Designing a minibinder against a PqqD family protein

The target is a PqqD family protein from Eubacteriales.

Target sequence: MKLKDGFIAYNTGDENLLVATGEAGKSFNGIVRNNETAAFIAELLKNEITEDEIVNKILEEYDVDEKTARKDVKKLLDTFKREGFLE

Starting binder: PPYENVGFEFIKLDGDDNELIIYYSAAVEELSEEEIVEELLEIAEDILENGPLNEETEEIYLKILEIILEFLQ

The predicted pose of the binder on its target:
């Protein structure tokens, strides 16, 4: 799975945006404000990746238990699938 | 870095009327419309001051302005 073409990330020290343009903008006209964890996952989704790989990347990057990481990853992916952000 | 539960917020321009629809996940702090406009203005200023200025950041800048203008209508 990955983000549709046309999502552009703009991440500063304080703000994390995901903006739908091009192909992504055809099905979603808007923006996504992400916290740091969501922005980390969105960067991974710029290329083809599996749910398990995303969880493993989180466990490598953050001091968090697998159960919590899997719950959060599933929440984001299920929501993004429902909104049509993923291909 | 410290772990935060995932949090994201959708700001969607609705269809032909360009109405704003805001969706929150449980882990995102809710902001007022004025606070959202201030945040978007800060990002727009950051693009102009620090860049980079390129096709991608220009598209972000224009989308941000579109959303701000809709809030101000």
């Amino acid at each position: 799975m990955k983000l549709k073409d046309g999502f552009i990330a703009y991440n500063t020290g304080d703000e994390n945006l995901l903006v739908a343009t091009g192909e992504a903008g055809k099905s979603f006209n808007g923006i996504v404000r992400n916290n740091e964890t969501a922005a980390f996952i969105a960067e991974l989704l710029k290329n083809e990746i599996t749910e398990d790989e995303i969880v493993n990347k989180i466990l490598e990057e953050y001091d968090v238990d697998e159960k919590t990481a899997r719950k959060d990853v599933k929440k984001l992916l299920d929501t993004f699938k429902r909104e049509g952000f993923l291909e | 870095p410290p772990y935060e539960n995932v949090g994201f917020e959708f700001i969607k321009l609705d269809g032909d009327d360009n109405e704003l629809i805001i969706y929150y996940s449980a882990a995102v702090e809710e902001l007022s419309e004025e606070e959202i406009v201030e945040e978007l203005l800060e990002i727009a200023e950051d693009i102009l001051e620090n860049g980079p200025l390129n096709e991608e950041t220009e598209e972000i800048y224009l989308k941000i302005l579109e959303i701000i203008l809709e809030f101000l209508q």

None of these binders has been made or tested; all structures and binding effects are predictions.

1. With F8Y/L13F/V28F/L41I, computed binding goes up sharply. On the binder's first strand, Y8 adds a hydrogen bond to target T79. In a binder loop, V28 only grazes target R33, whereas the larger phenylalanine lies against target R33 and N34. Binder F13 keeps the backbone pairing with target N29, and binder I41 makes no lasting contact. The new hydroxyl and loop ring are plausible contributors, though neither is tested alone. This variant becomes the working design.

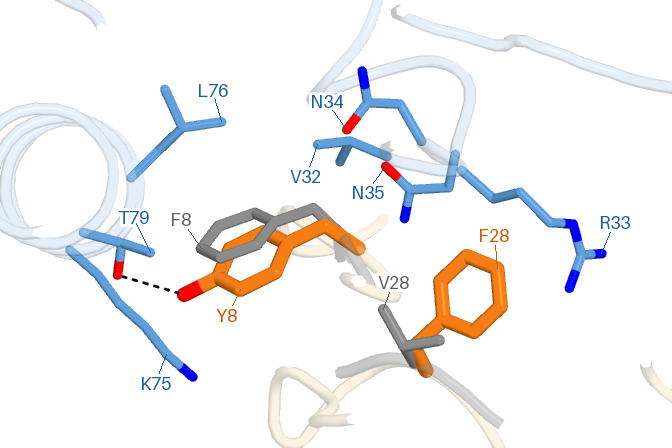
F8Y and V28F near target R33, N34 and T79, with old side chains gray, new ones orange and target residues blue. Only one of the repeated predictions is pictured each time, with dashes for its possible hydrogen bonds; the discussion ignores those that don't recur across predictions.

2. P1N/F10Y/E39D leaves predicted affinity about the same. Binder N1 adds hydrogen bonds to target E61 and D63. The strand's new tyrosine hydrogen-bonds to target E83 but gives up packing with target T79 and F80, while binder D39 preserves the salt bridge to target R33. Gains and losses may cancel, and the variant is not kept.

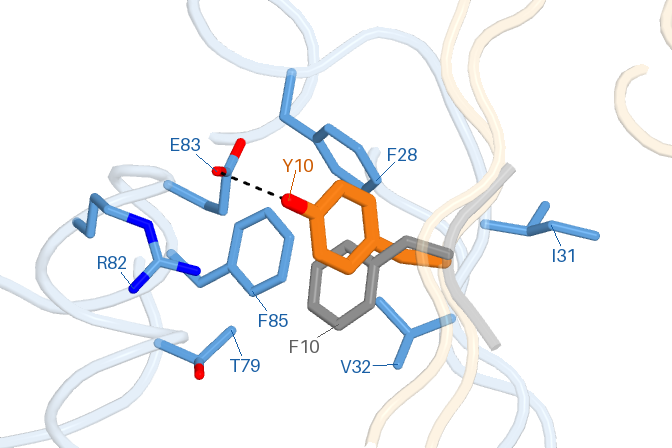
F10Y among target F28, V32, T79, E83 and F85.

3. The variant E4P/F13Y/F28V/D46K is predicted to bind much more weakly. Binder P4, lacking an amide hydrogen, loses the backbone hydrogen bond to target T37, and binder V28 abandons target R33 and N34. Binder Y13 retains only its backbone pairing with target N29, and binder K46 trades target Y10 for T12 and D14. The two loop losses are reasonable suspects, but the effects cannot be separated.

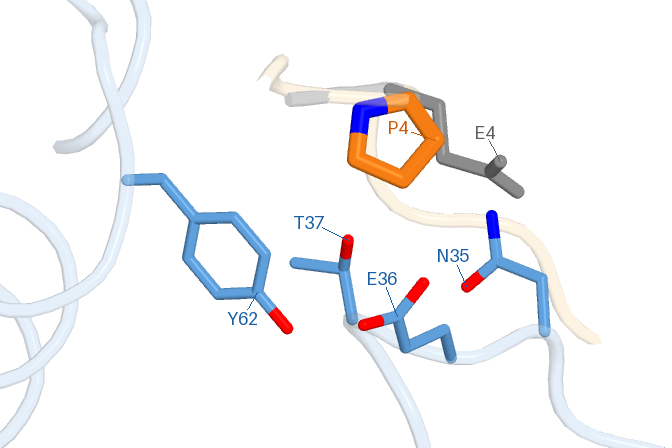
E4P beside target N35, T37 and Y62.

4. P2M/V6R/E9Y is far inferior by the score. Binder V6 nestles among target T37, A38, D72 and L76, while arginine there merely brushes target N35. Binder Y9 forfeits a salt bridge to target R33, and position 2 stays peripheral. A long, charged side chain probably suits the valine's site poorly, though it is not the only change.

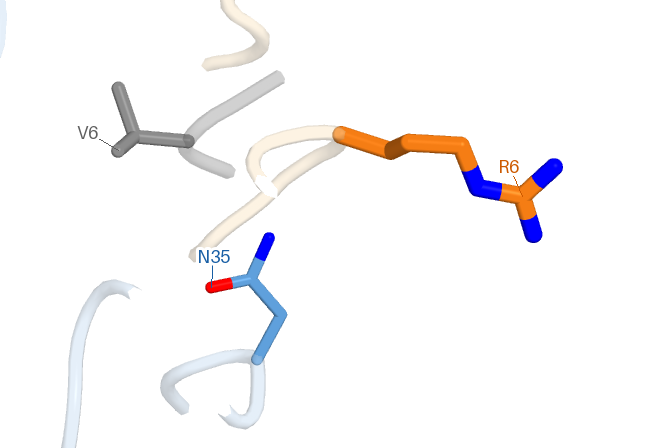
V6R near target N35, with the old binder overlaid on the new pose.

5. For P1L/D46N/I60D, predicted affinity is much lower. On the binder's second helix, I60 covers target I8, Y10 and V19; aspartate reaches only I8. Binder L1 gains backbone hydrogen bonds, and binder N46 still bonds to target Y10. Placing a charge against a hydrophobic patch is therefore the likeliest cost.

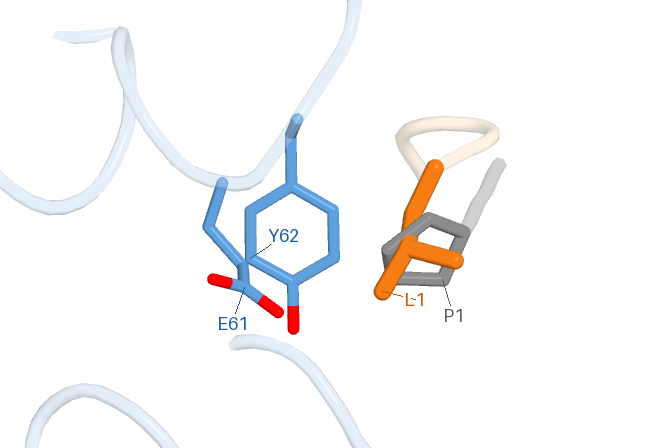
P1L next to target E61 and Y62.

6. K12E alone sends computed binding steeply down. Both side chains rest on target F28, but only lysine forms a salt bridge with target E83. This strand position appears to need a positive charge to complement that acid.

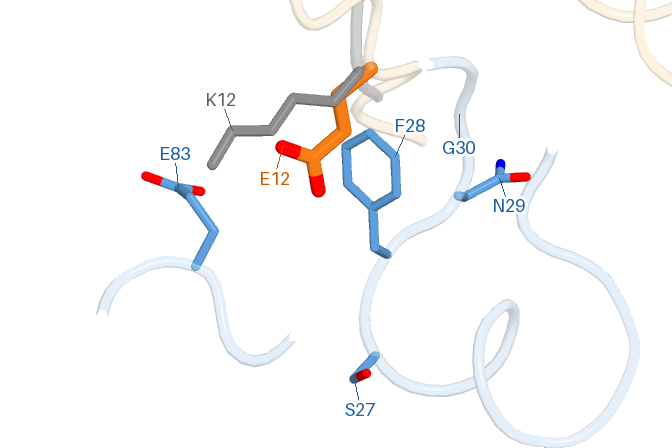
K12E with target F28, N29 and E83.

7. I11T/D46E/E59K/I60F gives much lower predicted affinity. Binder T11 keeps its backbone pairing with target I31 but loses the side-chain packing. Binder E46 drops the hydrogen bond to target Y10, binder K59 leaves target T21, and binder F60 is displaced from the hydrophobic patch. With contacts lost at every site, no single replacement can be blamed.

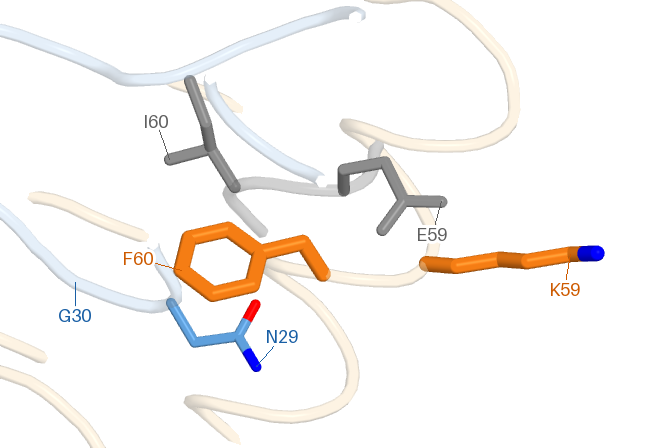
I60F and E59K near target N29 and G30, with the old binder overlaid on the new pose.

8. With N5R/E9Q/F10I, the binder is predicted to bind more tightly. In its N-terminal loop, R5 turns a hydrogen bond with target D72 into a salt bridge and reaches target T68, despite the nearby positive charge of target K71. Binder Q9 loses the salt bridge to target R33 but keeps the backbone pairing, and the smaller binder I10 still meets target F28, V32 and F85. The new ion pair may outweigh these losses, although it is not isolated. All three replacements enter the working design.

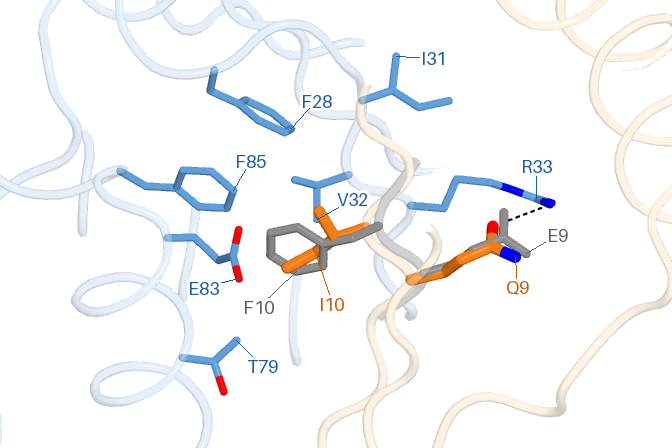
F10I and E9Q against target F28, V32, R33 and F85.

9. After L65M, computed binding is essentially unchanged. Neither side chain at this position on the second helix holds a contact with the target, so the working design keeps leucine.

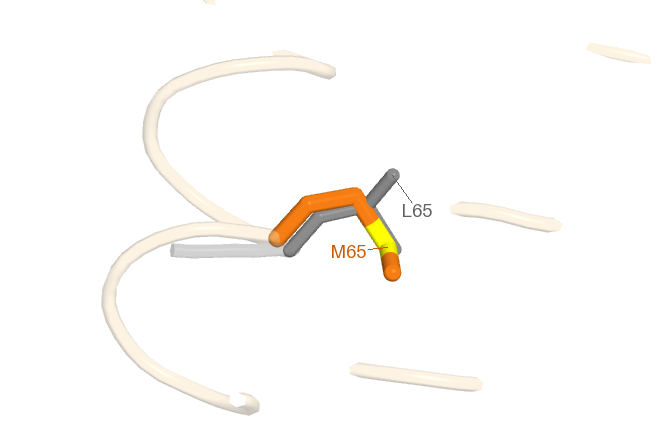
L65M, with no target residue close enough to draw.

10. I60F, now on its own, is far inferior by the score. The ring touches target I8, Y10 and V19, as isoleucine does, and adds target L17, so the contacts do not explain the drop. The rigid, bulky ring may keep the helix from seating well.

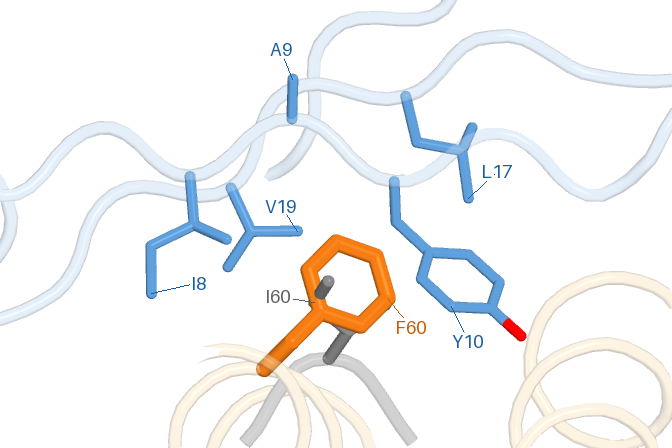
I60F facing target I8, Y10, L17 and V19.

11. Computed binding goes down with F28K/I43V/I47M. Binder K28 loses the ring's contact with target R33, whose positive charge may also repel it. On the first helix, V43 exchanges target L17 for Y10, and M47 stays on target Y10. Both variants that remove binder F28 fare poorly, which suggests that the ring helps, though each carries other replacements.

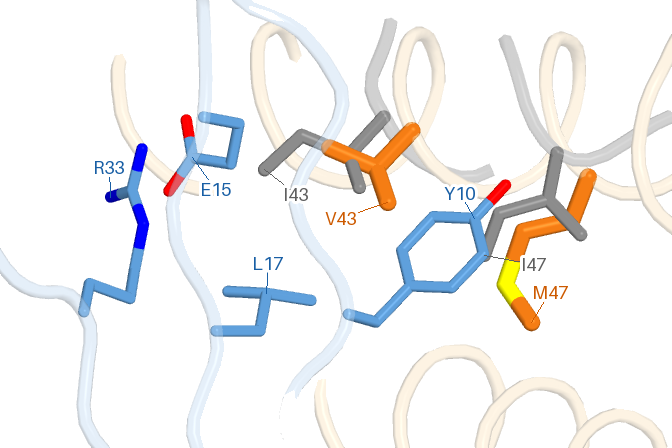
I43V and I47M near target Y10, E15 and L17.

12. Y3L/G51R/E56M is predicted to bind more weakly. Binder Y3 lies among target T37, I58, Y62 and V64 and hydrogen-bonds to target D72. Leucine, shorter and without a hydroxyl, loses target I58 and D72. Binder R51 gains packing with target Y10 and binder M56 remains on target I8, so the missing tyrosine is a likely cause, though replacing a loop glycine could also strain the backbone.

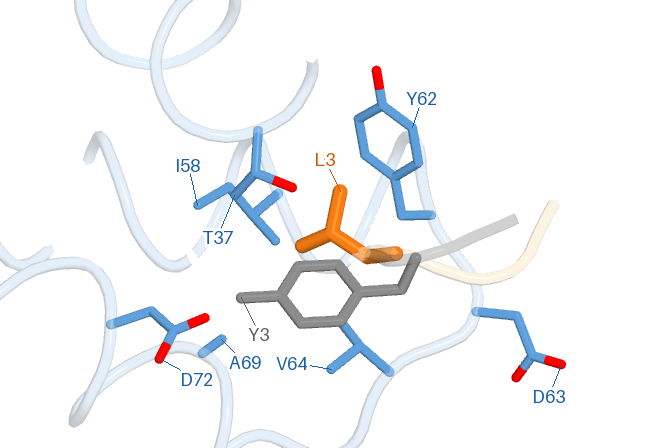
Y3L among target T37, I58, Y62, V64 and D72.

13. With D46K alone, predicted affinity is higher. On the binder's first helix, aspartate hydrogen-bonds to target Y10, whereas lysine lies along target T12. Binder N50 now bonds to target Y10 and the backbone of T12. Lysine may also suit the nearby acidic target D14. The drop in variant 3 thus probably comes from the accompanying replacements. K46 joins the working design.

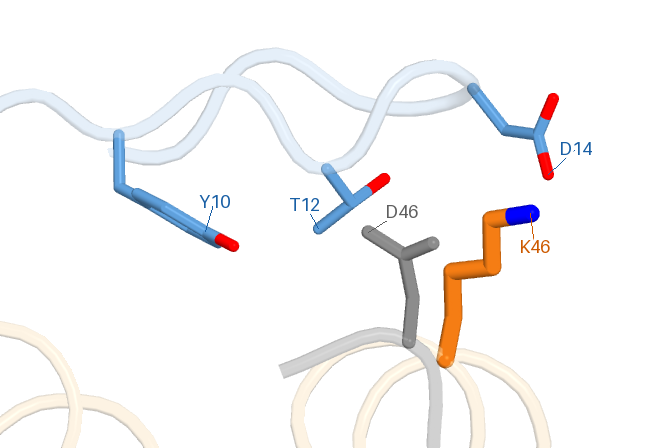
D46K beside target Y10, T12 and D14.

14. P1S/K12E/I60V is inferior by the score. Binder S1 adds hydrogen bonds to target E61 and D63, and binder V60 keeps all of isoleucine's partners. Binder E12, however, puts a like charge beside target E83 in place of the salt bridge. Given variant 6, this reversal is the probable cause, and valine's own effect remains unknown.

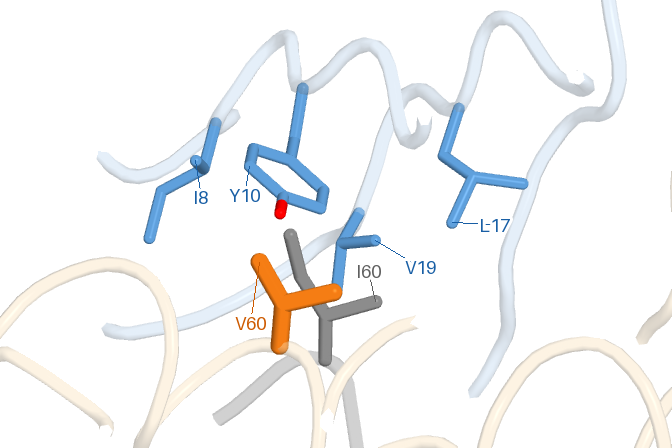
I60V facing target I8, Y10, L17 and V19.

15. E70Q makes no appreciable difference to predicted affinity. This position on the binder's second helix has no persistent target contact, whether charged or neutral. The replacement is not carried forward.

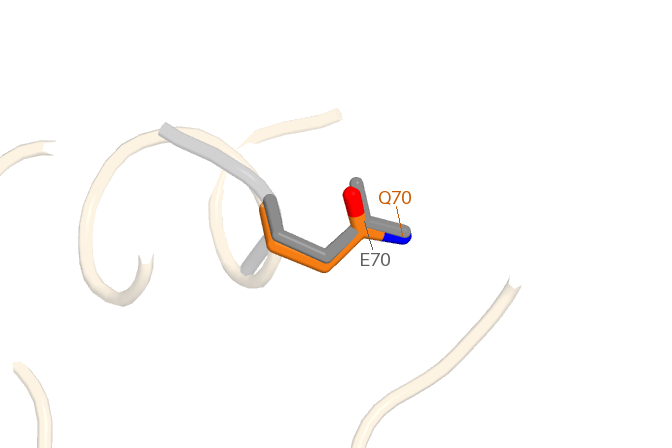
E70Q, with no target residue near enough to show.

16. S25Y drives computed binding far down. The binder's loop serine has no stable target contact, while tyrosine reaches target K75. Elsewhere, binder V6 loses target A38, but these small shifts hardly explain so large a fall. The added bulk may disturb the loop or the way the binder sits.

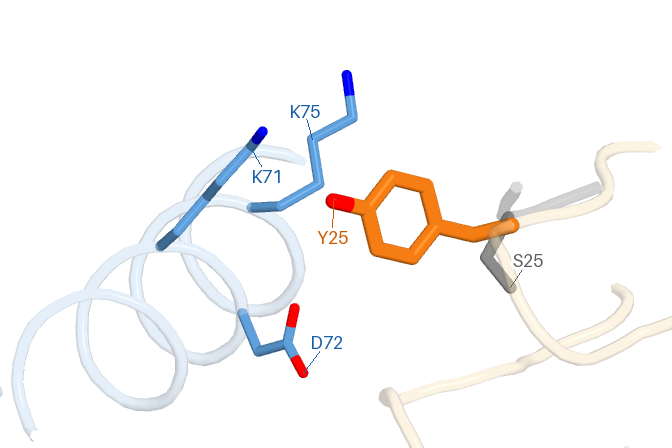
S25Y near target K71, D72 and K75.

17. E39K is about level with the working design by the score. Lysine on the binder's first helix replaces a salt bridge to target R33 with a like-charge contact. Either the bridge contributes little, or the nearby acidic target E15 offsets its loss. The working design stays as it is.

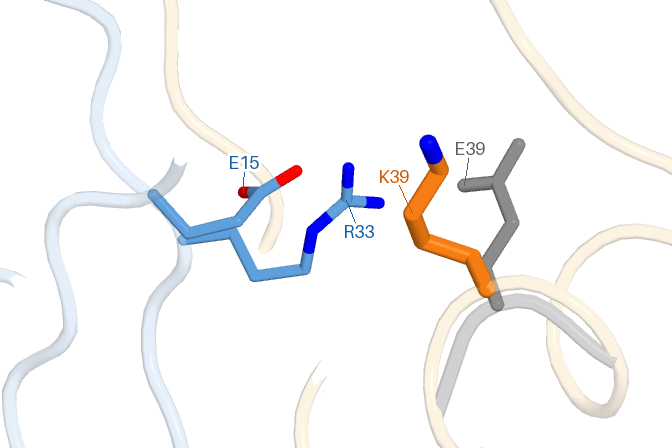
E39K with target E15 and R33.

The best design overall combines variants 1, 8 and 13, carrying N5R/F8Y/E9Q/F10I/L13F/V28F/L41I/D46K, and is predicted to bind far more tightly than the starting binder.

Final binder: PPYERVGYQIIKFDGDDNELIIYYSAAFEELSEEEIVEELIEIAEKILENGPLNEETEEIYLKILEIILEFLQ

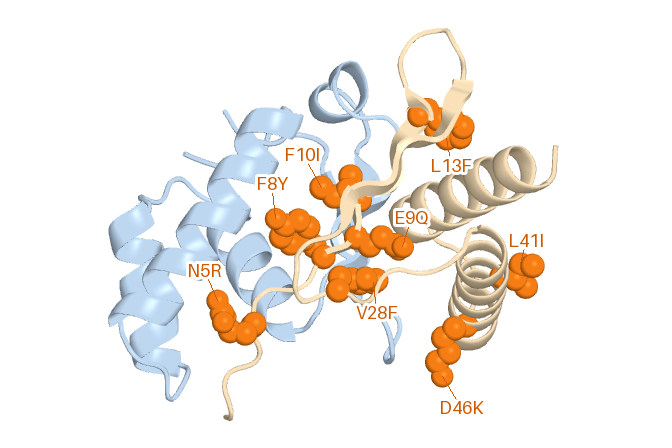
The final complex, with the target pale blue, the binder pale orange and side chains that differ from the start as orange spheres.

Against this target, the predictions favor a binder strand whose positions 9, 11 and 13 pair with the backbone of target R33, I31 and N29. Along it, they favor a positive charge at 12 for target E83, and the best design has hydrophobic side chains at 10 and 11 and a tyrosine at 8 bonded to target T79. On the helices, they favor isoleucine at 60 for the patch of target I8, Y10 and V19, and lysine at 46 near target T12. Less direct evidence, from combined replacements, supports tyrosine at 3, arginine at 5 and a compact valine at 6 around target D72, along with an aromatic ring at binder position 28 against target R33.

The predictions disfavor glutamate at binder position 12, phenylalanine at 60 and tyrosine at 25, and probably also aspartate at 60, proline at 4 and arginine at 6. Binder positions 39, 65 and 70 tolerate the replacements tried. Extra contacts alone do not raise computed binding here: the larger rings at 25 and 60 both touch more of the target, and both lower it sharply.